# Pairing a minibinder with an aldolase strand

This site poses a mixed chemical problem: a strand with backbone groups to hydrogen-bond, nonpolar side chains to cover, and a charged loop alongside. The target is the bifunctional 4-hydroxy-2-oxoglutarate aldolase/2-dehydro-3-deoxy-phosphogluconate aldolase of Streptomyces, and the binder has 77 residues.

Target: MTASVVSVLSGARILPVLTVPSVATAGPLADALTAGGARCAEVTFRTPDAEQVVKAMAAHGGLAVGAGAVLTSEQVERAVVAGARFVVSPGYDAEVVATCRELDVPVVPGVATATEVMRVLRAGLDTVKLFPAEPLGGMGMLKALAAPFPRARFLPT

Starting binder: MRRIRTKVKLKTDSGVEREVELIVEYPDEDGKKAPTFEVRDPKGKLKIKIQLLEEDIDEEEAIKFLIEVFSKYFDSQ

This is the structural model for those sequences.
């Protein structure tokens, strides 16, 4: 049983997606984000310190912190232990999704095709993002891809 | 996709001056609806991109949010 990403992000109008260069900046950045009115943030797993950044920002307590660019179940595990409350991946990977389900953490997979949307829905997920959005046609592609799937929520692009 | 990159000079509440890069990506069809917004501090390597969770976010409001966050962040450094 997995919490919905909609529930975790409820009340938020925007999701800041962060590439944070060092752990030392995580606390000050969390302060700045919350002072600016953010309720959530996504830390991308593109740097060696991303796990420690998640931990520091989650410990701040003012934000629902998630992990982005997650590629593997090992990264899911590290993110959740660090305090991540949601996961974003660039694609659909069955082991990433299964691990998120086991750890009771919602995941938003990236999709580029109708087949991938079908797989996400079959896995019991309801929210996806178009990735990579602009090379695939951005909002025009998003609308076309979403048309046959009224039960899928596409994050705006 | 059209990407517009602009250097923005910030002066924080405490008087700190910094320069950031604002990047706006416009959808091919509309150019004005649901764009993406990113601000970068190239010296500090901090990047913040906005993922919209609602379709009705004003472009000015999103940019203002990013600039205010970076301003507060720079004052804390």
């Amino acid at each position: 049983m997995t919490a919905s990403v909609v529930s975790v992000l409820s009340g938020a109008r925007i999701l800041p997606v962060l590439t944070v260069p060092s752990v030392a900046t995580a606390g000050p950045l969390a302060d700045a984000l919350t002072a600016g009115g953010a309720r959530c943030a996504e830390v991308t797993f593109r740097t060696p310190d991303a796990e420690q950044v998640v931990k520091a920002m989650a410990a701040h307590g003012g934000l629902a912190v998630g992990a982005g660019a997650v590629l593997t179940s090992e990264q899911v595990e590290r993110a959740v232990v660090a305090g991540a409350r949601f996961v974003v991946s660039p694609g659909y990977d069955a082991e990433v999704v299964a691990t998120c389900r086991e750890l009771d953490v919602p995941v938003v997979p990236g999709v580029a095709t109708a087949t991938e949307v079908m797989r996400v829905l079959r896995a019991g997920l309801d929210t996806v993002k178009l990735f990579p959005a602009e090379p695939l046609g951005g909002m025009g592609m998003l609308k076309a891809l979403a048309a046959p799937f009224p039960r899928a929520r596409f994050l705006p692009t | 996709m059209r990407r517009i990159r602009t250097k923005v000079k910030l002066k924080t509440d405490s008087g700190v001056e910094r320069e950031v890069e604002l990047i706006v990506e416009y959808p091919d069809e509309d150019g004005k609806k649901a764009p993406t917004f990113e601000v970068r501090d190239p010296k500090g390597k901090l990047k913040i991109k906005i993922q919209l969770l609602e379709e009705d976010i004003d472009e000015e409001e999103a940019i203002k949010f990013l600039i205010e966050v970076f301003s507060k962040y720079f004052d804390s450094q």

All structures and outcomes here are computed, and none has been checked by experiment.

The binder's fourth strand pairs with target Leu15, Val17 and Thr19, its helix lies against the target helix bearing Leu29 and Ala32, and the connecting loop meets target Arg13. Each round swaps binder residues in the incumbent, the best design so far.

## The paired strand and its neighbours

Round 1. What follows from changing lysine 49 to arginine and valine 69 to asparagine?

Result: The design scores far below the incumbent. Arg49 keeps the backbone bond to target Val17 and adds packing there. In the helix, Asn69 still touches target Leu33 but loses Ala32. A polar amide in this nonpolar patch is a plausible cost, though neither swap is tested alone.

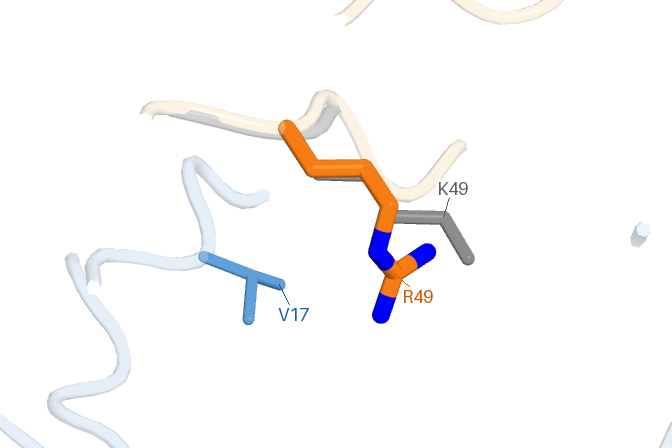
Lysine 49 to arginine beside target Val17, with the old side chain gray, the new one orange and target residues blue. Dashes in these pictures mark polar contacts in a single prediction; some don't hold up in repeat predictions, and the text doesn't count them.

Round 2. How about lysine 47 to threonine, glutamine 51 to isoleucine and isoleucine 57 to valine?

Result: Predicted binding is about unchanged, and the incumbent stays. Both strand positions keep their backbone bonds, although Thr47 stops packing against target Thr19. Ile51 trades a hydrogen bond to target Pro156 and contact with Leu155 for packing on Pro156 and Thr157. Val57 retains its loop contacts.

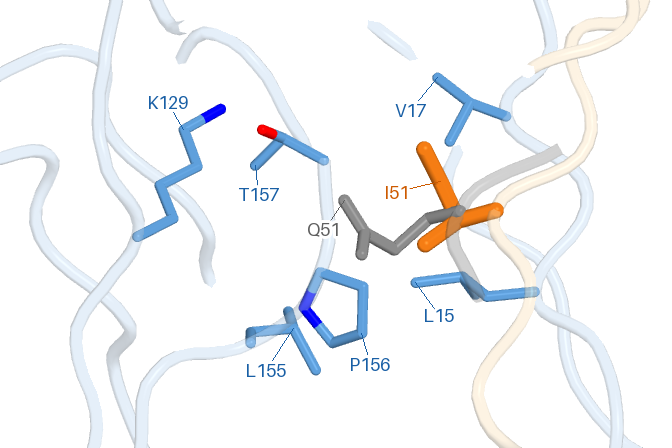
Glutamine 51 to isoleucine among target Leu15, Leu155, Pro156 and Thr157.

Round 3. What happens with proline 27 to arginine and leucine 52 to serine?

Result: The pair scores about level with the incumbent and is not kept. Arg27, in a loop, gains hydrogen bonds to target Thr157, while the small Ser52 only grazes target Pro156, which leucine covered. Gain and loss may cancel.

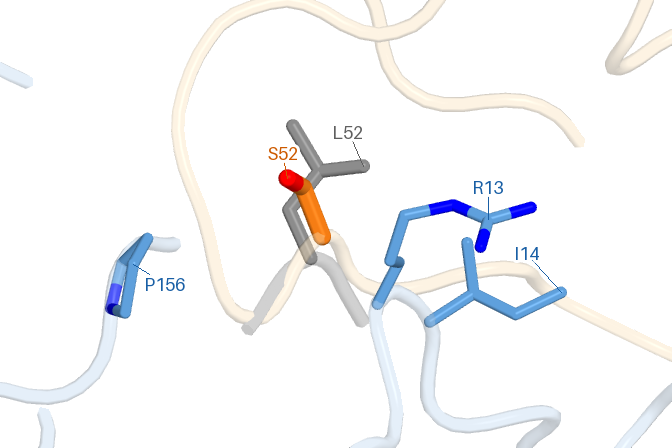
Leucine 52 to serine near target Arg13, Ile14 and Pro156.

## The helix face and the strand beside it

Round 4. In the helix, what comes of lysine 72 to arginine and tyrosine 73 to valine?

Result: These swaps are expected to enhance affinity, and both enter the incumbent. Arg72 lies against target Ala32 and Ala35, as lysine did. Val73 keeps target Leu29 but gives up Thr25. A compact nonpolar group may fit better here, but the contacts, which thin out, do not explain the gain.

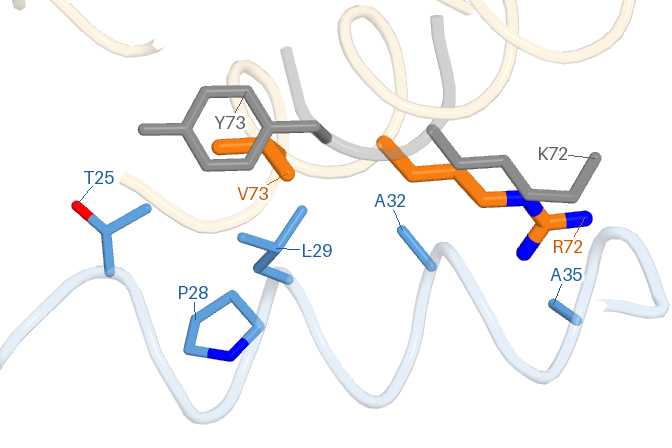
Tyrosine 73 to valine and lysine 72 to arginine facing target Thr25, Leu29, Ala32 and Ala35.

Round 5. How do lysine 32 to glutamate, glutamate 54 to aspartate and phenylalanine 65 to leucine fare?

Result: They are predicted to diminish binding sharply, even though Glu32 gains a salt bridge to target Lys143 and Asp54 keeps one to target Arg13. The ring of Phe65 spans target Ile14, Pro16, Leu33, Gly36 and Ala38, whereas leucine reaches only Gly36. Underfilling this hydrophobic patch is the likeliest cause.

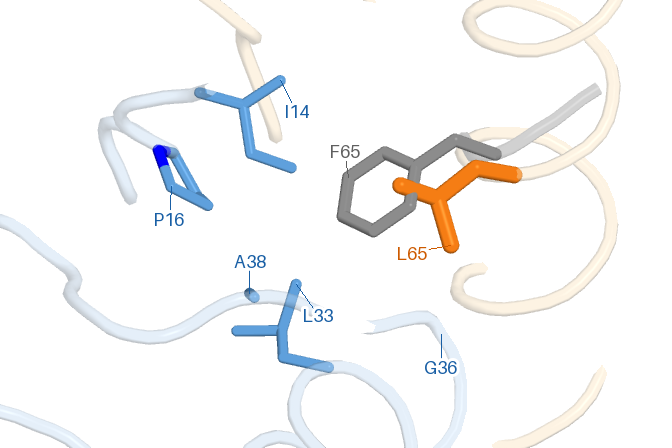
Phenylalanine 65 to leucine amid target Ile14, Pro16, Leu33, Gly36 and Ala38.

Round 6. Along the strand, what about lysine 49 to leucine, isoleucine 50 to leucine and glutamine 51 to isoleucine?

Result: The trio scores above the incumbent and is carried forward. Leu49 preserves the backbone bond to target Val17, and Leu50 adds target Pro16 to its contact with Ile14. Ile51 keeps target Leu15 and exchanges Val17 for Pro156 and Thr157. Burying more nonpolar surface probably helps, though Ile51 brought no net gain with its round 2 partners.

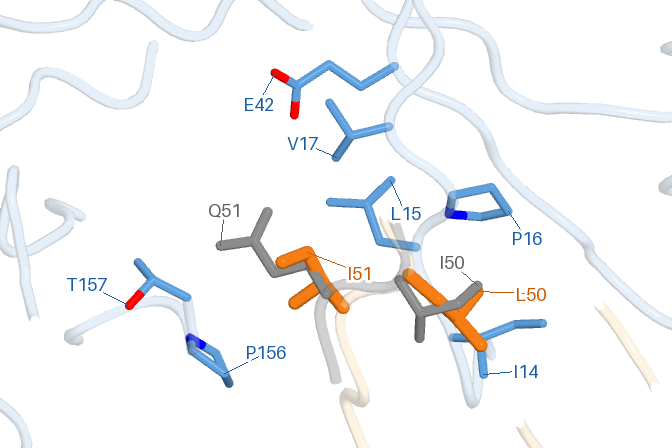
Glutamine 51 to isoleucine and isoleucine 50 to leucine beside target Ile14, Leu15, Pro16, Pro156 and Thr157.

## The rim and the start of the strand

Round 7. In an outlying loop, what do glutamate 29 to aspartate and lysine 33 to leucine do?

Result: Affinity is expected to fall. Position 29 has no lasting target contact in either form, and binder Leu33 meets target Met139 just as lysine did. Binder Ile48 and Phe65 both lose target Pro16, so the effect may be indirect.

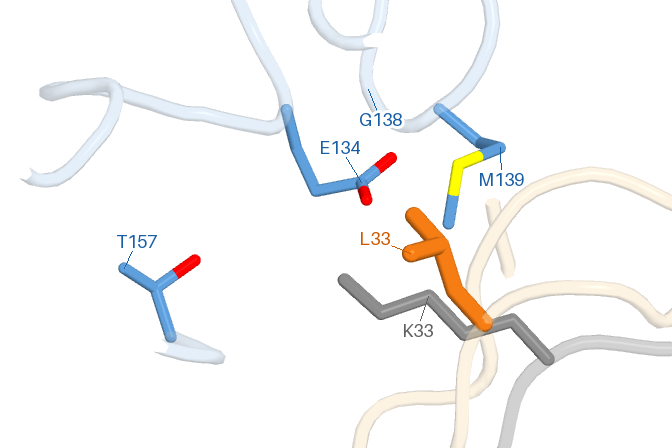
Lysine 33 to leucine near target Glu134, Gly138 and Met139.

Round 8. What follows from threonine 36 to glutamine, leucine 46 to threonine and serine 76 to aspartate?

Result: This set scores well below the incumbent. Gln36, on the third strand, gains a hydrogen bond to the backbone of target Thr157. However, Thr46 loses leucine's packing on target Val20, and Asp76 leaves target Pro28. More polar groups may suit these nonpolar neighbours poorly.

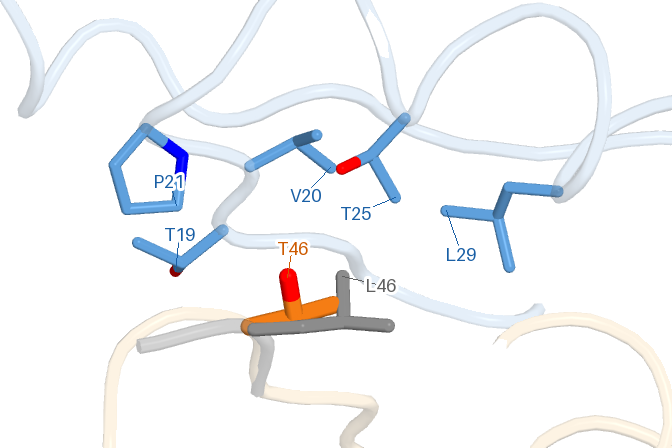
Leucine 46 to threonine near target Thr19, Val20, Pro21 and Thr25.

Round 9. How about threonine 36 to leucine, lysine 45 to leucine and valine 73 to histidine?

Result: A large drop in binding is predicted. Leu36 makes no stable contact, while Leu45 settles against target Pro21. His73 shifts from target Leu29 to Thr25, and the binder's contacts with target Glu134 and Met139 lapse. Losing nonpolar cover on Leu29 may contribute.

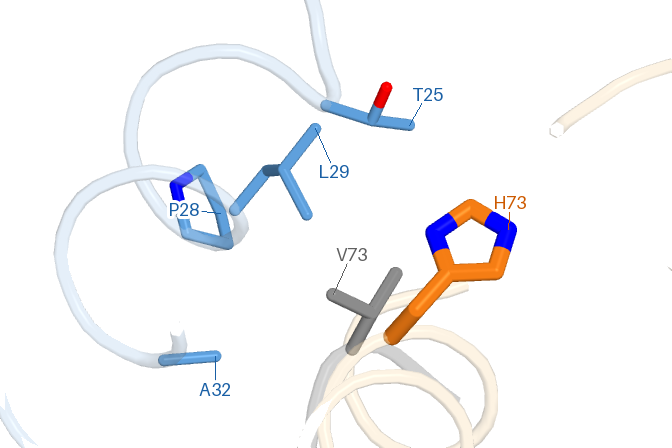
Valine 73 to histidine facing target Thr25, Pro28, Leu29 and Ala32.

Round 10. What happens with proline 27 to alanine and leucine 46 to valine?

Result: The incumbent scores above this pair. Ala27 gives up a faint touch on target Glu134, and the shorter Val46 no longer packs against target Val20. Less nonpolar bulk at 46 or a looser loop without proline could be responsible.

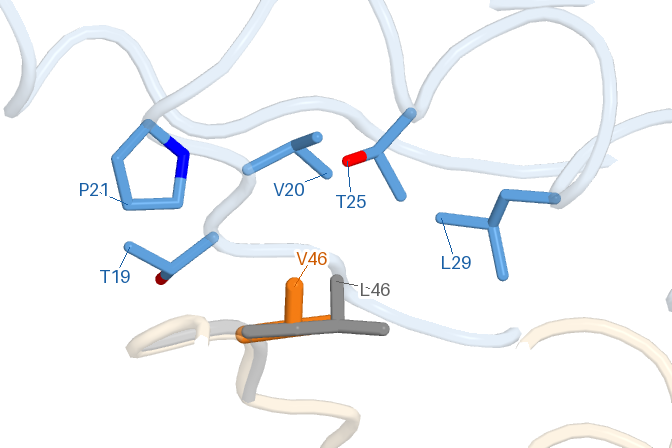
Leucine 46 to valine near target Thr19, Val20 and Pro21.

Round 11. And leucine 46 to isoleucine with leucine 49 to histidine?

Result: Expected affinity hardly moves, so the incumbent stands. His49 keeps the backbone bond to target Val17. Ile46 also loses target Val20, which suggests that side-chain size and nonpolar character matter more at 46 than that particular contact.

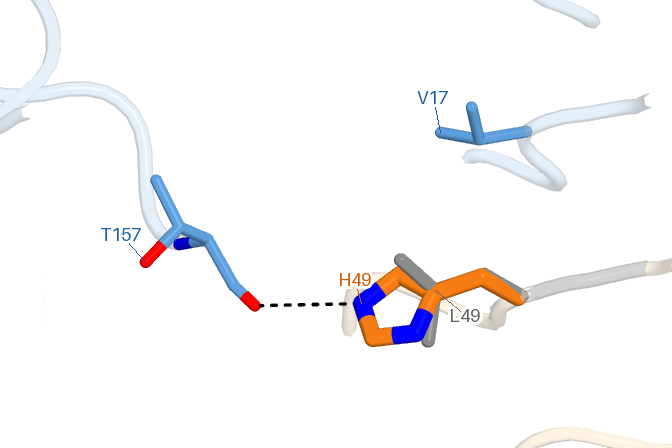
Leucine 49 to histidine near target Val17 and Thr157.

Round 12. What comes of lysine 47 to leucine and leucine 49 to phenylalanine?

Result: Together they are predicted to diminish binding greatly. Both backbone bonds survive, but Leu47 packs on target Pro21 in place of Thr19. Binder Leu46, Ile48 and Leu50 lose target Val20, Pro16 and Ile14, respectively, so the strand seems to sit less snugly.

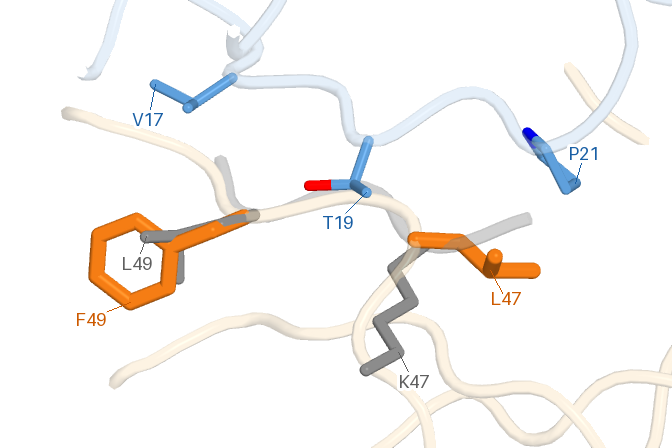
Lysine 47 to leucine and leucine 49 to phenylalanine along target Val17, Thr19 and Pro21.

Round 13. How do proline 27 to lysine and valine 73 to threonine fare?

Result: They score far below the incumbent, although Lys27 gains a salt bridge to target Glu134 and a hydrogen bond to Thr157. Thr73 merely brushes target Leu29. Threonine is shaped like valine with a hydroxyl replacing a methyl, so polarity is a reasonable suspect.

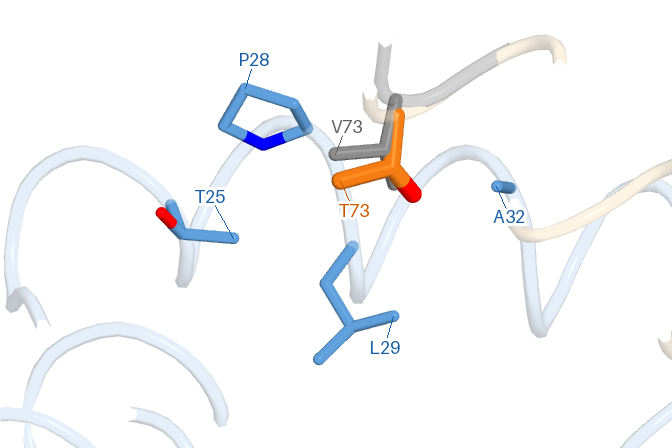
Valine 73 to threonine facing target Thr25, Pro28, Leu29 and Ala32.

Round 14. What about lysine 33 to glutamate and leucine 46 to alanine?

Result: These swaps are expected to reduce affinity. Glu33 still meets target Met139, but Ala46 falls short of target Val20. Binder Ile48 and Phe65 lose target Pro16, and Val73 loses target Leu29. The result fits a need for bulk at 46, though the charge reversal may also count.

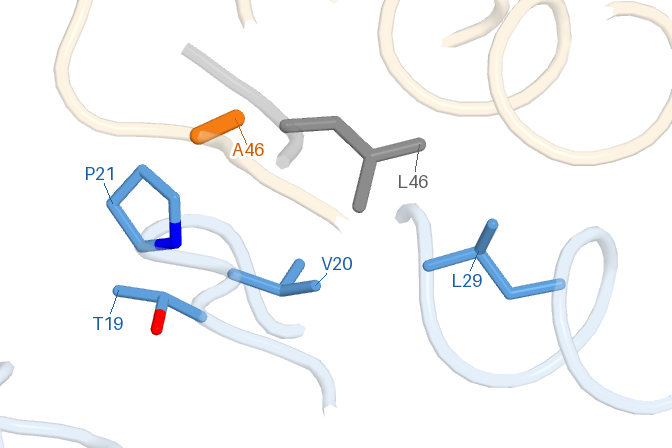
Leucine 46 to alanine near target Thr19, Val20 and Pro21.

## The central patch and the acidic loop

Round 15. What follows from leucine 50 to isoleucine, isoleucine 51 to valine and, at the chain's end, glutamine 77 to threonine?

Result: Predicted binding falls steeply. Ile50 retains target Ile14 and Pro16, and position 77 still only skims target Thr25. Val51 stops packing on target Leu15, while binder Ile48 and Phe65 lose Pro16. Small shape changes seem able to loosen this patch.

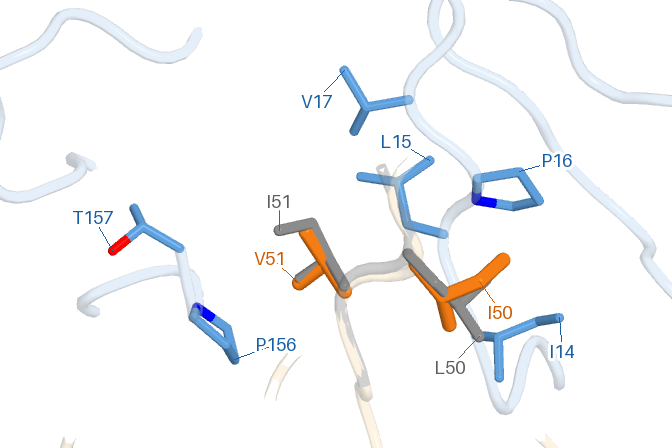
Isoleucine 51 to valine and leucine 50 to isoleucine beside target Ile14, Leu15, Pro16 and Pro156.

Round 16. What happens with lysine 45 to arginine, isoleucine 48 to phenylalanine and phenylalanine 65 to proline?

Result: The design scores far below the incumbent. Arg45 stays marginal, and Phe48 adds target Leu33 to Pro16 and Leu18. Pro65 keeps only target Ile14 and Gly36. Proline covers less than the ring and lacks the amide hydrogen a helix uses, so it probably harms both packing and fold.

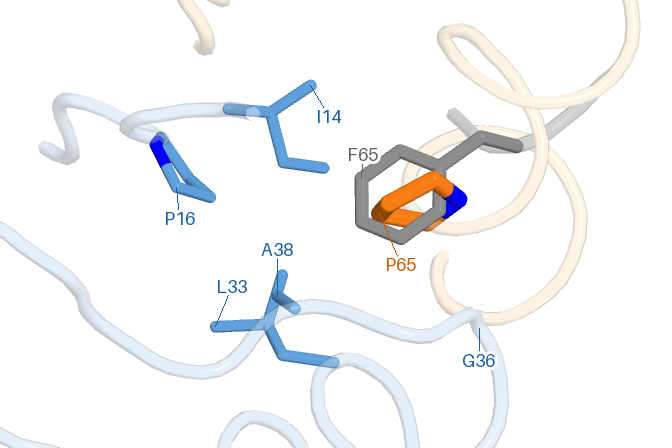
Phenylalanine 65 to proline amid target Ile14, Pro16, Leu33, Gly36 and Ala38.

Round 17. How about threonine 36 to glycine, leucine 50 to arginine and glutamate 54 to threonine?

Result: Affinity is expected to drop severely, and the binder cannot be placed reliably. Without new contacts to read, causes are conjecture. Arg50 brings charge where leucine met target Ile14 and Pro16, Thr54 cannot form a salt bridge to target Arg13, and Gly36 may weaken the binder's sheet.

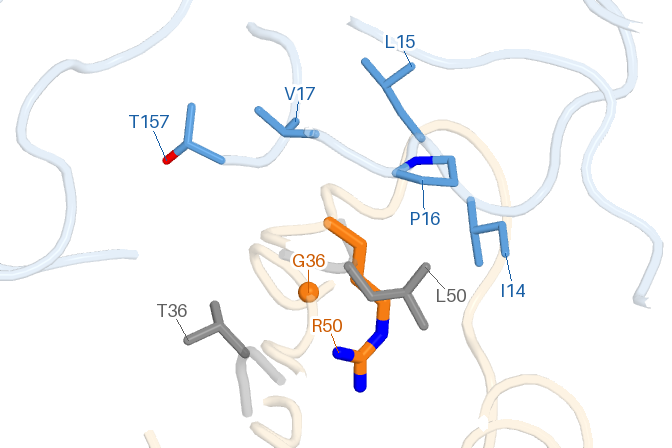
Leucine 50 to arginine and threonine 36 to glycine, with target Ile14, Pro16 and Thr157.

Round 18. What do leucine 49 to threonine and glutamate 54 to aspartate do?

Result: The pair scores on a par with the incumbent, which remains. Thr49 keeps the backbone bond to target Val17. Asp54 keeps its backbone bond and salt bridge to target Arg13, although binder Asp56 loses its own bridge. This tolerance points away from Asp54 as the cause in round 5.

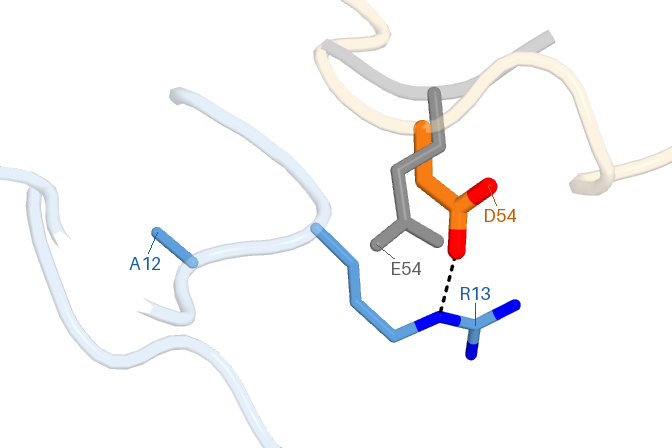
Glutamate 54 to aspartate beside target Ala12 and Arg13.

## What this target wants

The best design scores above the start and has a confidently predicted interface. It carries Arg72 and Val73 from round 4, plus Leu49, Leu50 and Ile51 from round 6.

Final binder: MRRIRTKVKLKTDSGVEREVELIVEYPDEDGKKAPTFEVRDPKGKLKILLILLEEDIDEEEAIKFLIEVFSRVFDSQ

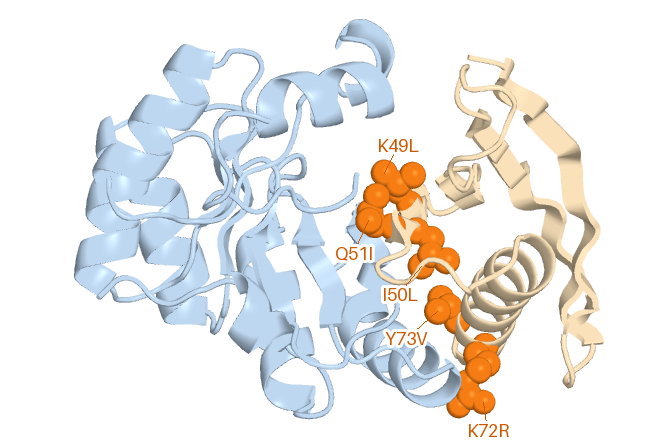
The final complex, with the target pale blue, the binder pale orange and side chains that differ from the start as orange spheres.

The predictions favor a strand whose backbone pairs with target Thr19, Val17 and Leu15 through binder positions 47, 49 and 51. Position 49 appears permissive, accepting leucine, histidine or threonine, although arginine and phenylalanine occur only in much poorer designs.

They also favor close nonpolar packing: Ile48, Leu50 and the ring of Phe65 around target Pro16, Ile51 against target Leu15, leucine or isoleucine at 46, and valines at 69 and 73 against the target helix. Target Arg13 is served by binder Leu53 and the acidic groups at 54, 56 and 61, with either acid tolerated at 54.

Since swaps always come in groups, the warnings are inferences. The predictions argue against shrinking 46, 51 or 65, placing charge at 50, and putting small polar residues at 69 or 73. No design that adds a hydrogen bond or salt bridge from position 27, 32 or 36 is predicted to boost binding.